# Editing an antibody against KhpA

The target is the bacterial RNA-binding protein KhpA: MTEPSADVRVLIELIAKALVDAPDEVFVEQFDDGVIELEVAESDVGKVIGRQGRTARAFRSLLSAAGHRAHKRYTLEIIE

The starting antibody Fv is: VH: EVKLHQSGAELVNPGASVKISCKAPGYTSNKYIFEWVKQRPGHGLEWIGEIRPHKGKTNYNEKFKDKATFTADTSSNTAYMQLSSLTSDDSAVYYCAKGALFYWGQGTTVTVSS VL: DIELTQSPSSMYASLGERVTITCKASQDVLDELNWFQQKPGKSPKTLIYHAKWLDDGVPSRFSGSGSGQDYSLIISSLEFEDMGIYYCLQSLKKPWTFGGGTKLELK

In silico complex, binder last:
């Protein structure tokens, strides 16, 4: 048991596809400086943000924890 | 440690333009997001906007959209901000940054004189 | 735009004291609240991101707390090198906005 975590880009992509109505319109881009951009269909933006932003907060918390473990700084931007 | 290097101080006349450069070291990719920040004494810090050179996309704070213009040269990892129609209110230190403001340049002082 | 109100705007503290700086947002920023330190003549340096995570190389005497609209930066035991100006930044909604700053001076 050696590889403890997936690529965070892939992780965010997988979760977002599970939450939206148009999974084929989910795109995640990782920048060299640790910014992760999540793009979804316009009608699905509310699904990845969630009520009172709770889903977006969960994404960011997962990224922060993964980044802390990996000694990397990840930030999430949801494209609206 | 990544260090951003900005062009030197500028003393300019009202009505002129100035172009500030910001070079990121390394040649890993053109997937950087460059941010620009203004600092005036007594006015704190203001986010001017950002450029995504990889996508050719800019995003300006509405306050600065008629003042600042962002460009980039991906082959040299250099971002540029041009400030136009300078007034005394534009006298400030201007920073570039990347990585959602985790990495900062040293700042470029622009002084607009009469 | 989301407004951030920092308190206090300036303060004096003694070495070894616990220092607390607060930042109140005009709306919930969903833990997208960051803290920066700026020493005279230097560019800002990240201390805390996502409300509570220390940037690499930041001393463990720094910590962040809060949620929703109310956030704090805490220095558990003030050291001489901690003097400077502290800013909060919300990075939830563009334009990103900074607090007005807190100048921390040695008593």

The site spans a strand-and-loop surface, with Phe31 and Val35 among the acidic Glu29, Asp32, Asp33, Glu37 and Glu77, and a helical face carrying Arg57, Arg60, Ser64 and His68. Arg73 lies in a nearby loop. Antibody residues are marked VH or VL and numbered sequentially along each chain; unmarked residues belong to KhpA.

All structures and changes in binding described here are computed, not measured. Each mutant is compared with the parent sequence, the best design up to that point.

## VH I33M, R52K, A100S and VL D55Y

VH Ile33 packs on Phe31 and Val35, VH Arg52 pairs with Glu37 and Glu77, VH Ala100 touches Thr75, and VL Asp55 pairs with Arg73. What happens when all four change?

Predicted affinity is about the same, and the parent stays. VH Met33 keeps the packing, VH Lys52 holds only Glu37, and VH Ser100 grazes Val35 and Glu77. VL Tyr55 hydrogen-bonds to Arg73, perhaps offsetting the lost salt bridges.

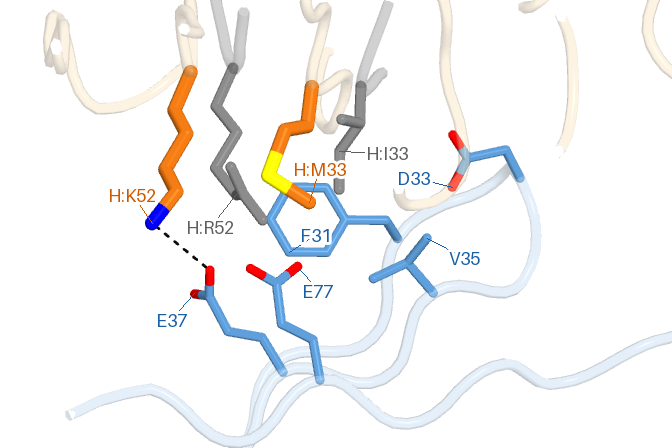
VH I33M and R52K near Phe31, Val35, Glu37 and Glu77, with old side chains gray, new ones orange and target residues blue. Only one of the repeated predictions is pictured each time, with dashes for its possible hydrogen bonds; the description keeps to bonds found in a majority of the models.

## VH G99I and VL L30T

The backbone of VH Gly99 in CDR-H3 hydrogen-bonds to Asp33, while VL Leu30 in CDR-L1 rests on Gly53. How do two beta-branched replacements fare?

The mutant scores far below the parent and is dropped. No reliable complex emerges, so the cause is uncertain, but isoleucine may crowd a spot suited to glycine.

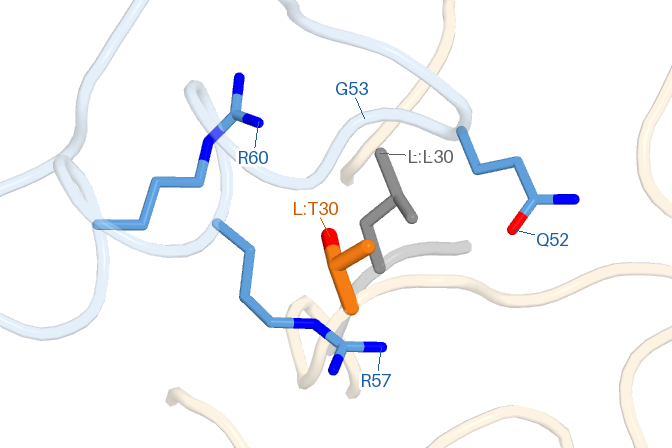
VL L30T near Gly53, Arg57 and Arg60.

## VL D28N and E32Y

In CDR-L1, VL Asp28 and VL Glu32 form salt bridges with Arg57 and Arg60, respectively. What does neutralizing both do?

Predicted affinity decreases, so neither edit is kept. The binding arrangement is uncertain, though the two arginines plausibly need their acidic partners.

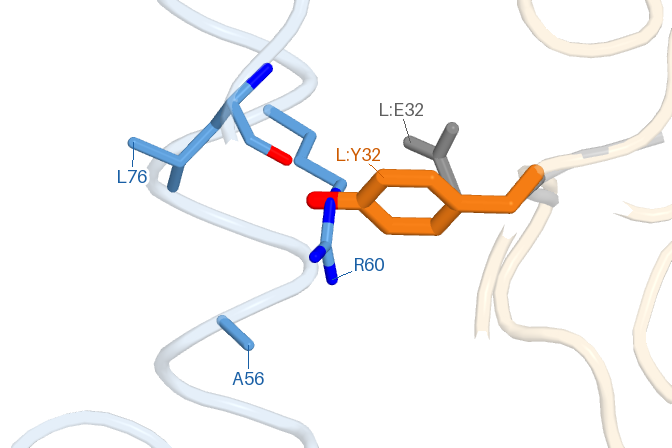
VL E32Y, overlaid on the parent's pose, near Ala56, Arg60 and Leu76.

## VH I33V and VL Y49T

VH Ile33 covers Phe31 and Val35, and framework residue VL Tyr49 lies against Arg73. How do smaller side chains compare?

They score below the parent, which is retained. The model cannot place this antibody confidently; shorter side chains may leave gaps at both contacts.

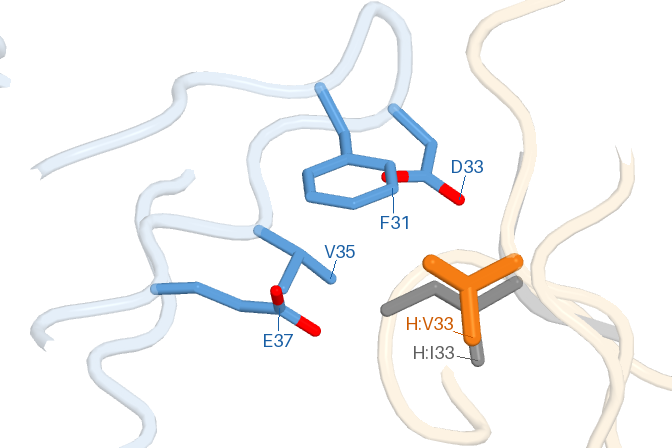
VH I33V near Phe31 and Val35.

## VH K31R, A100P and VL K52I, S91D

VH Lys31 packs on Phe31 and bonds backbone to backbone with Asp32, and VH Ala100 meets Thr75. VL Lys52 and VL Ser91 have no lasting contacts. Where does this combination land?

It scores level with the parent and is not adopted. VH Arg31 keeps the backbone bond and pairs with Glu29, VH Pro100 still meets Thr75, and VL Asp91 brushes Arg73. VL Asp55 loses its salt bridge to Arg73, so gains and losses may cancel.

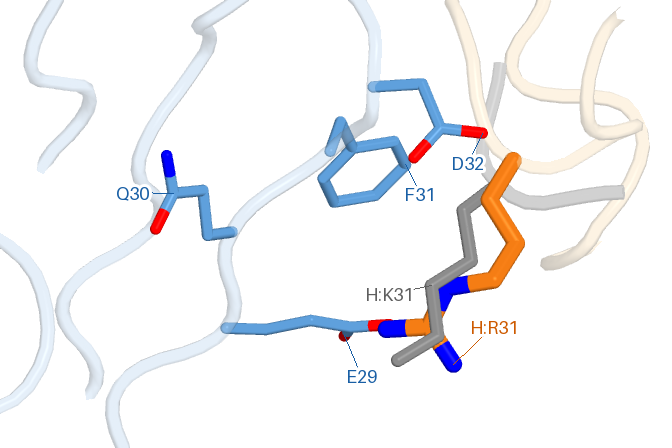
VH K31R near Glu29, Phe31 and Asp32.

## VH I33V, G99F, F102N and VL H50R

VH Ile33 contacts Phe31 and Val35, VH Gly99 bonds to Asp33, VH Phe102 packs on Arg73, and VL His50 lies against Arg60 and Ser64. What follows from replacing them together?

Predicted affinity is lower, and the parent stands. Without a dependable pose no single edit can be blamed, although bulk at VH 99 and a positive charge beside Arg60 are both suspects.

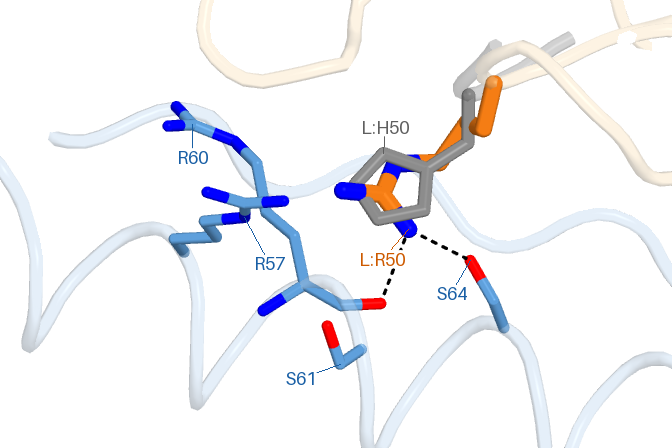
VL H50R near Arg57, Arg60 and Ser64.

## VH Y32Q and VL W53M

VH Tyr32 only skims Phe31 and Asp33, whereas VL Trp53 in CDR-L2 packs on Ser64, Ala65 and His68. What is the effect of removing both aromatics?

Predicted affinity increases, and this mutant becomes the parent. VH Gln32 and VL Met53 make only faint contacts, VL His50 gains packing on Thr75, and VH Ser29 loses a hydrogen bond to Asp32. These changes do not readily explain the gain.

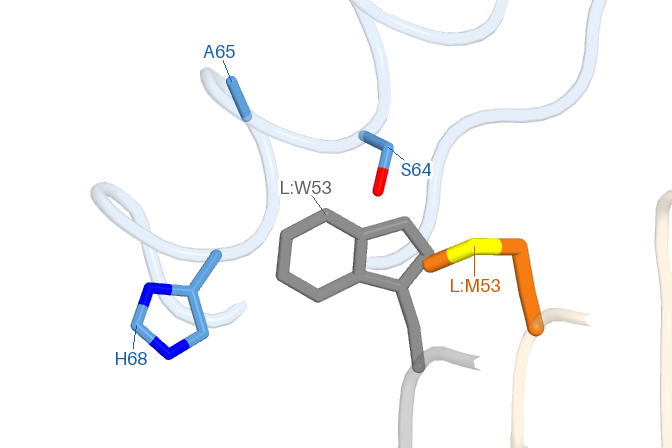
VL W53M near Ser64, Ala65 and His68.

## VH F102Q and VL M53W

VH Phe102 now packs on Arg73 and Thr75, and VL Met53 just reaches Ser64. What comes of glutamine at the first position and tryptophan's return at the second?

The mutant scores above the parent, and both edits carry forward. VH Gln102 hydrogen-bonds to the Asp33 backbone while staying against Arg73, and VL Trp53 regains its three helix contacts. Either could contribute, and the previous gain may have owed more to VH Y32Q than to methionine.

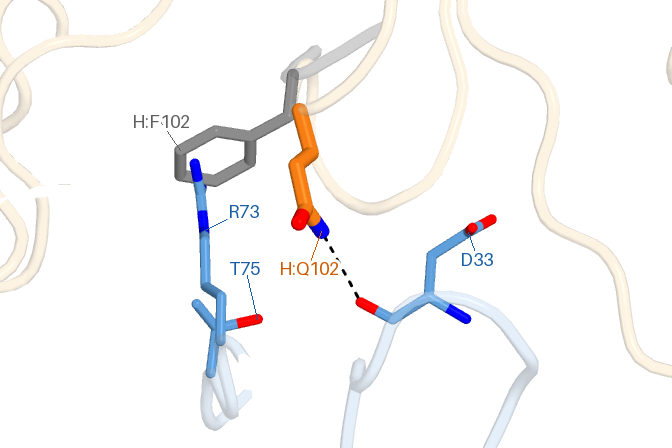
VH F102Q near Asp33, Arg73 and Thr75.

## VH E50Y and VL K94H

Glu77 has a like charge nearby in VH Glu50 and a salt-bridge partner in VL Lys94 of CDR-L3. What if both are exchanged?

Predicted affinity is far lower, and the edits are discarded. No trustworthy pose results. Any relief from repulsion may be outweighed by tyrosine's bulk or the loss of lysine's charge.

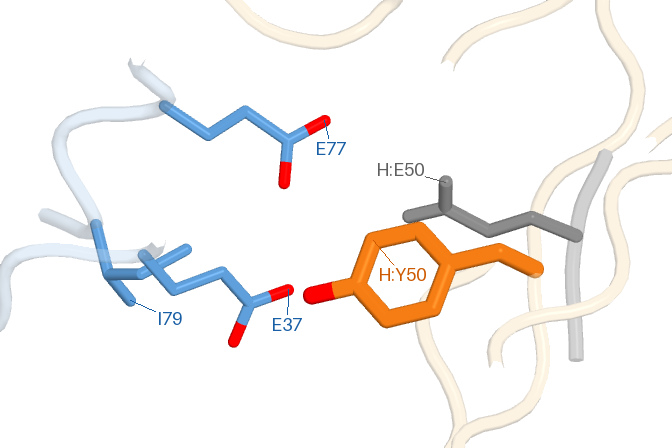
VH E50Y near Glu37, Glu77 and Ile79.

## VL Y49Q and W53F

VL Tyr49 packs on Arg73, and VL Trp53 on Ser64, Ala65 and His68. How does this pair of replacements score?

It falls below the parent and is set aside. VL Gln49 only grazes Arg73 and Thr75, and VL Phe53 makes no stable contact. Lost aromatic packing is a likely cause, though the earlier tolerance of VL Met53 points more toward VL 49.

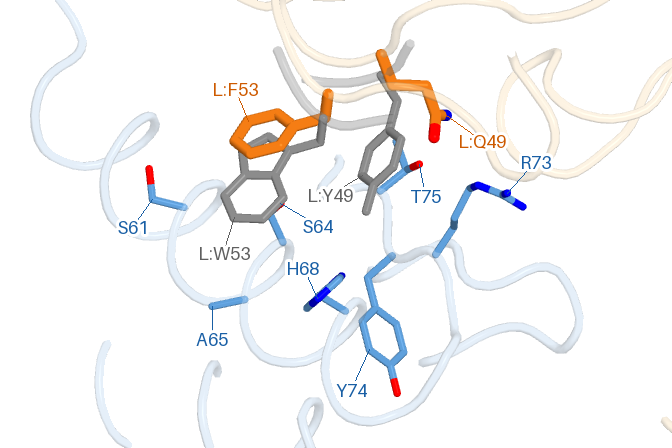
VL W53F and Y49Q near Ser64, Ala65, His68 and Arg73.

## VH H54S, T58I and VL L30M, W96F

VH His54 in CDR-H2 brushes Glu29, and VL Leu30 packs on Gly53 and bonds through its backbone to Arg60. VH Thr58 and VL Trp96 make no steady contacts. What do these edits yield?

Predicted affinity is higher, and all four enter the parent sequence. VL Met30 stays on Gly53, and VH Ser54 skims Phe31. VH Lys55 gains packing on Phe31 and VH Lys98 on Asp33, while VH Gln102 loses its bond to Asp33. The benefit may be indirect and cannot be assigned to one edit.

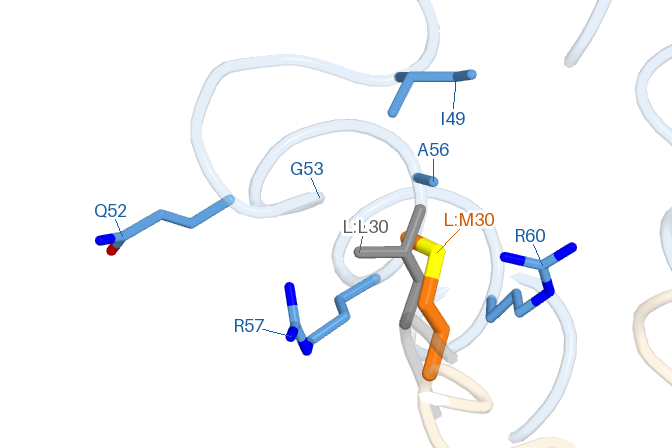
VL L30M near Gly53, Ala56, Arg57 and Arg60.

## VH I33T, R52V and VL D55Y, D56S

VH Ile33 packs on Phe31 and Val35, and VH Arg52 touches Phe31 while bridging Glu37 and Glu77. VL Asp55 and VL Asp56 lightly touch Arg73 and His71, respectively. Which way does this mutant move?

Predicted affinity decreases sharply, leaving the parent in place. VH Thr33 gains hydrogen bonds to Asp33 but loses Val35, and VL Ser56 packs on His71. VH Val52 forms neither salt bridge, probably the larger cost.

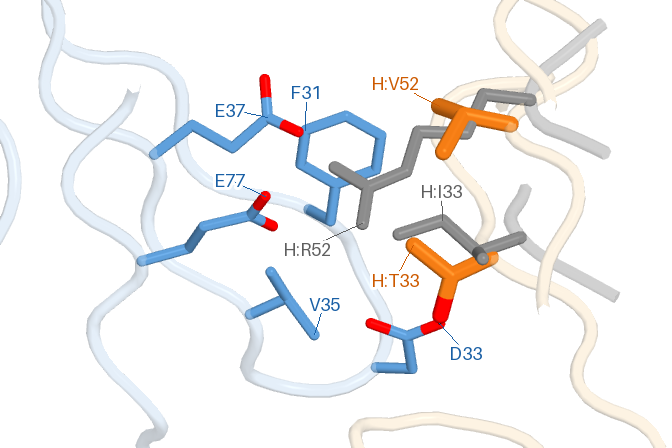
VH I33T and R52V near Phe31, Val35, Glu37 and Glu77.

## VH R52F and VL D55E

VH Arg52 contacts Phe31 and both glutamates, while VL Asp55 grazes Arg73. How do a ring and a longer acid perform?

The mutant scores below the parent and is not kept. VH Phe52 packs on Phe31 but cannot pair with Glu37 or Glu77, and VL Glu55 has no steady partner. Packing apparently cannot substitute for charge here.

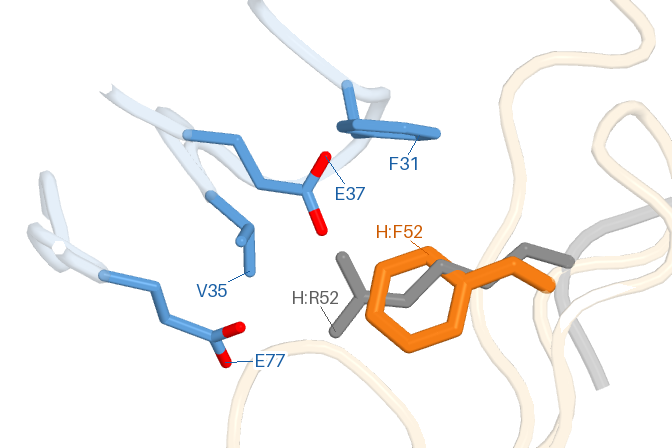
VH R52F near Phe31, Glu37 and Glu77.

## VH R52I and VL E32T, L92Y, K94R

VH Arg52 pairs with Glu37 and Glu77, and VL Lys94 with Glu77. At Arg60, VL Glu32 forms a salt bridge and VL Leu92 makes slight contact. What is the net result?

Predicted affinity is lower, so the parent remains. VL Tyr92 packs on Arg60 and VL Arg94 keeps Glu77, but VH Ile52 and VL Thr32 give up their salt bridges, which likely outweighs the added packing.

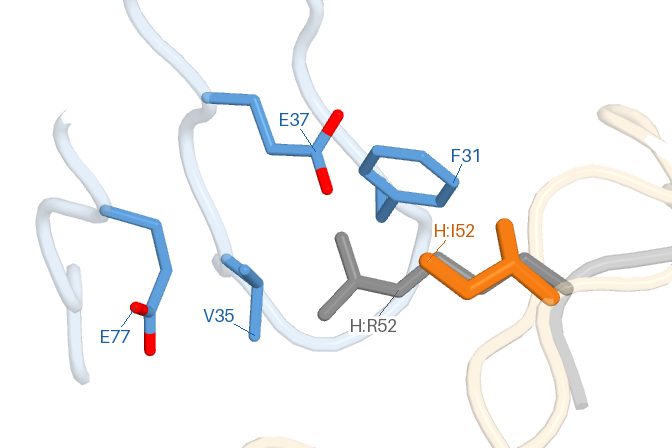
VH R52I near Phe31, Glu37 and Glu77.

## VL V29T and S91V

Neither VL Val29 in CDR-L1 nor VL Ser91 in CDR-L3 has a steady target contact. Does editing them matter?

Predicted affinity increases, making this the new parent. VL Thr29 still has no stable contact and VL Val91 only brushes Thr75. However, VL Met30 now also packs on Ala56 and Arg60, and VL Tyr49 hydrogen-bonds to His68, suggesting that the edits reposition neighboring residues.

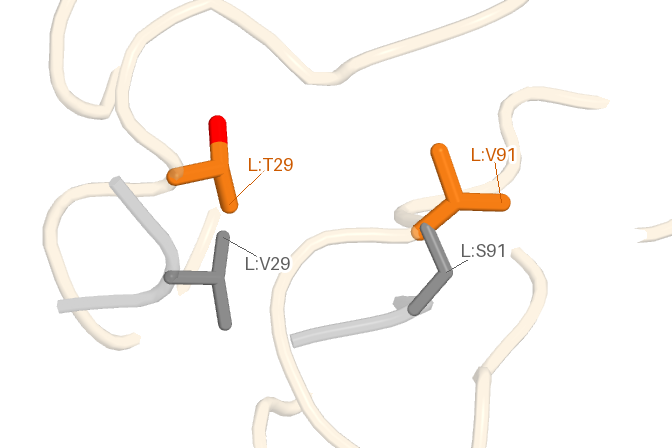
VL S91V and V29T, with no target residue close enough to be drawn.

## VH G99R and VL K94I

VH Gly99 lies lightly against Asp33, Val35 and Thr75, and VL Lys94 pairs with Glu77. What happens when one position gains a positive charge and the other loses it?

The mutant scores far below the parent and is rejected. VH Arg99 reaches Asp32, Gly34 and the Arg73 backbone, but VH Tyr27 loses its hold on Asp32 and Asp33, and VL Ile94 has no stable contact. Crowding and the lost salt bridge may both contribute.

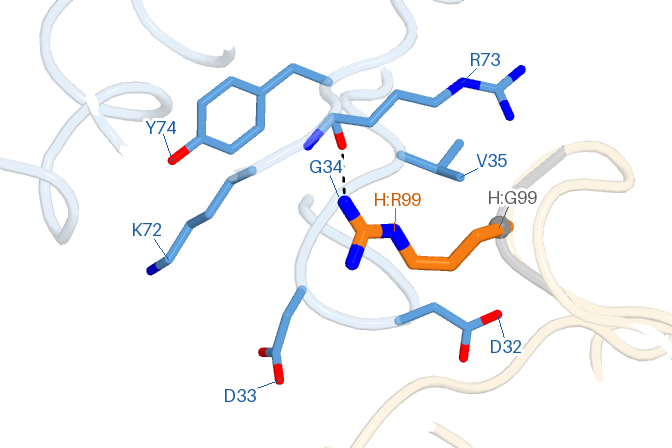
VH G99R near Asp32, Asp33, Gly34 and Arg73.

## VH Q102W and VL M30E

VH Gln102 packs on Arg73, and VL Met30 on Gly53, Ala56 and Arg60. How do tryptophan and glutamate compare?

Predicted affinity decreases, and the parent is unchanged. VH Trp102 still packs on Arg73, and salt bridges form from VL Glu30 to Arg60 and VL Asp55 to Arg73. They may not repay the loss of methionine's nonpolar packing.

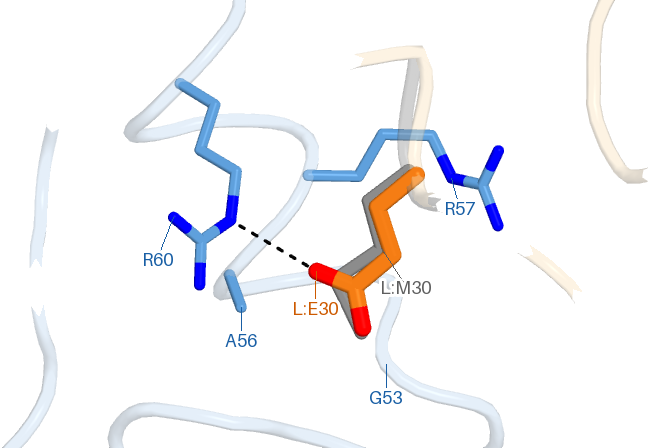
VL M30E near Gly53, Ala56 and Arg60.

## What KhpA wants from a binder

The best design carries VH Y32Q, H54S, T58I and F102Q with VL V29T, L30M, S91V and W96F. Its modelled interface is confident, and its predicted affinity is far higher than at the start.

Its sequence is: VH: EVKLHQSGAELVNPGASVKISCKAPGYTSNKQIFEWVKQRPGHGLEWIGEIRPSKGKINYNEKFKDKATFTADTSSNTAYMQLSSLTSDDSAVYYCAKGALQYWGQGTTVTVSS VL: DIELTQSPSSMYASLGERVTITCKASQDTMDELNWFQQKPGKSPKTLIYHAKWLDDGVPSRFSGSGSGQDYSLIISSLEFEDMGIYYCLQVLKKPFTFGGGTKLELK

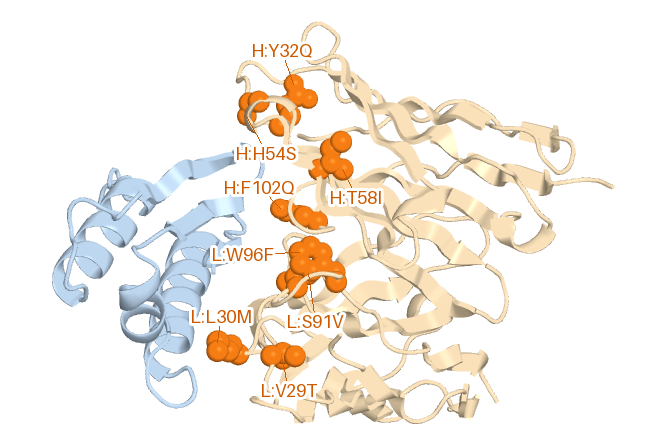
The final complex, with KhpA pale blue, the antibody pale orange and side chains that differ from the start as orange spheres.

Although no edit is tested alone, the predictions favor matching charges on both faces. VH Lys31, VH Arg52, VH Lys55, VH Lys98 and VL Lys94 meet the acidic surface, while VL Asp28, VL Asp31 and VL Glu32 meet Arg57 and Arg60.

They also favor a sizable hydrophobic residue at VH 33 over Phe31 and Val35, methionine at VL 30, and glutamine at VH 102 against Arg73. Tyrosine at VL 49 and tryptophan at VL 53 cover the region around His68, though the tryptophan appears less essential.

The changes to avoid, as modelled, are enlarging VH Gly99, shrinking VH Ile33 or VL Tyr49, and removing the charge at VH 52, VL 32 or VL 94. Every mutant containing one of these scores below its parent, even when it gains contacts elsewhere.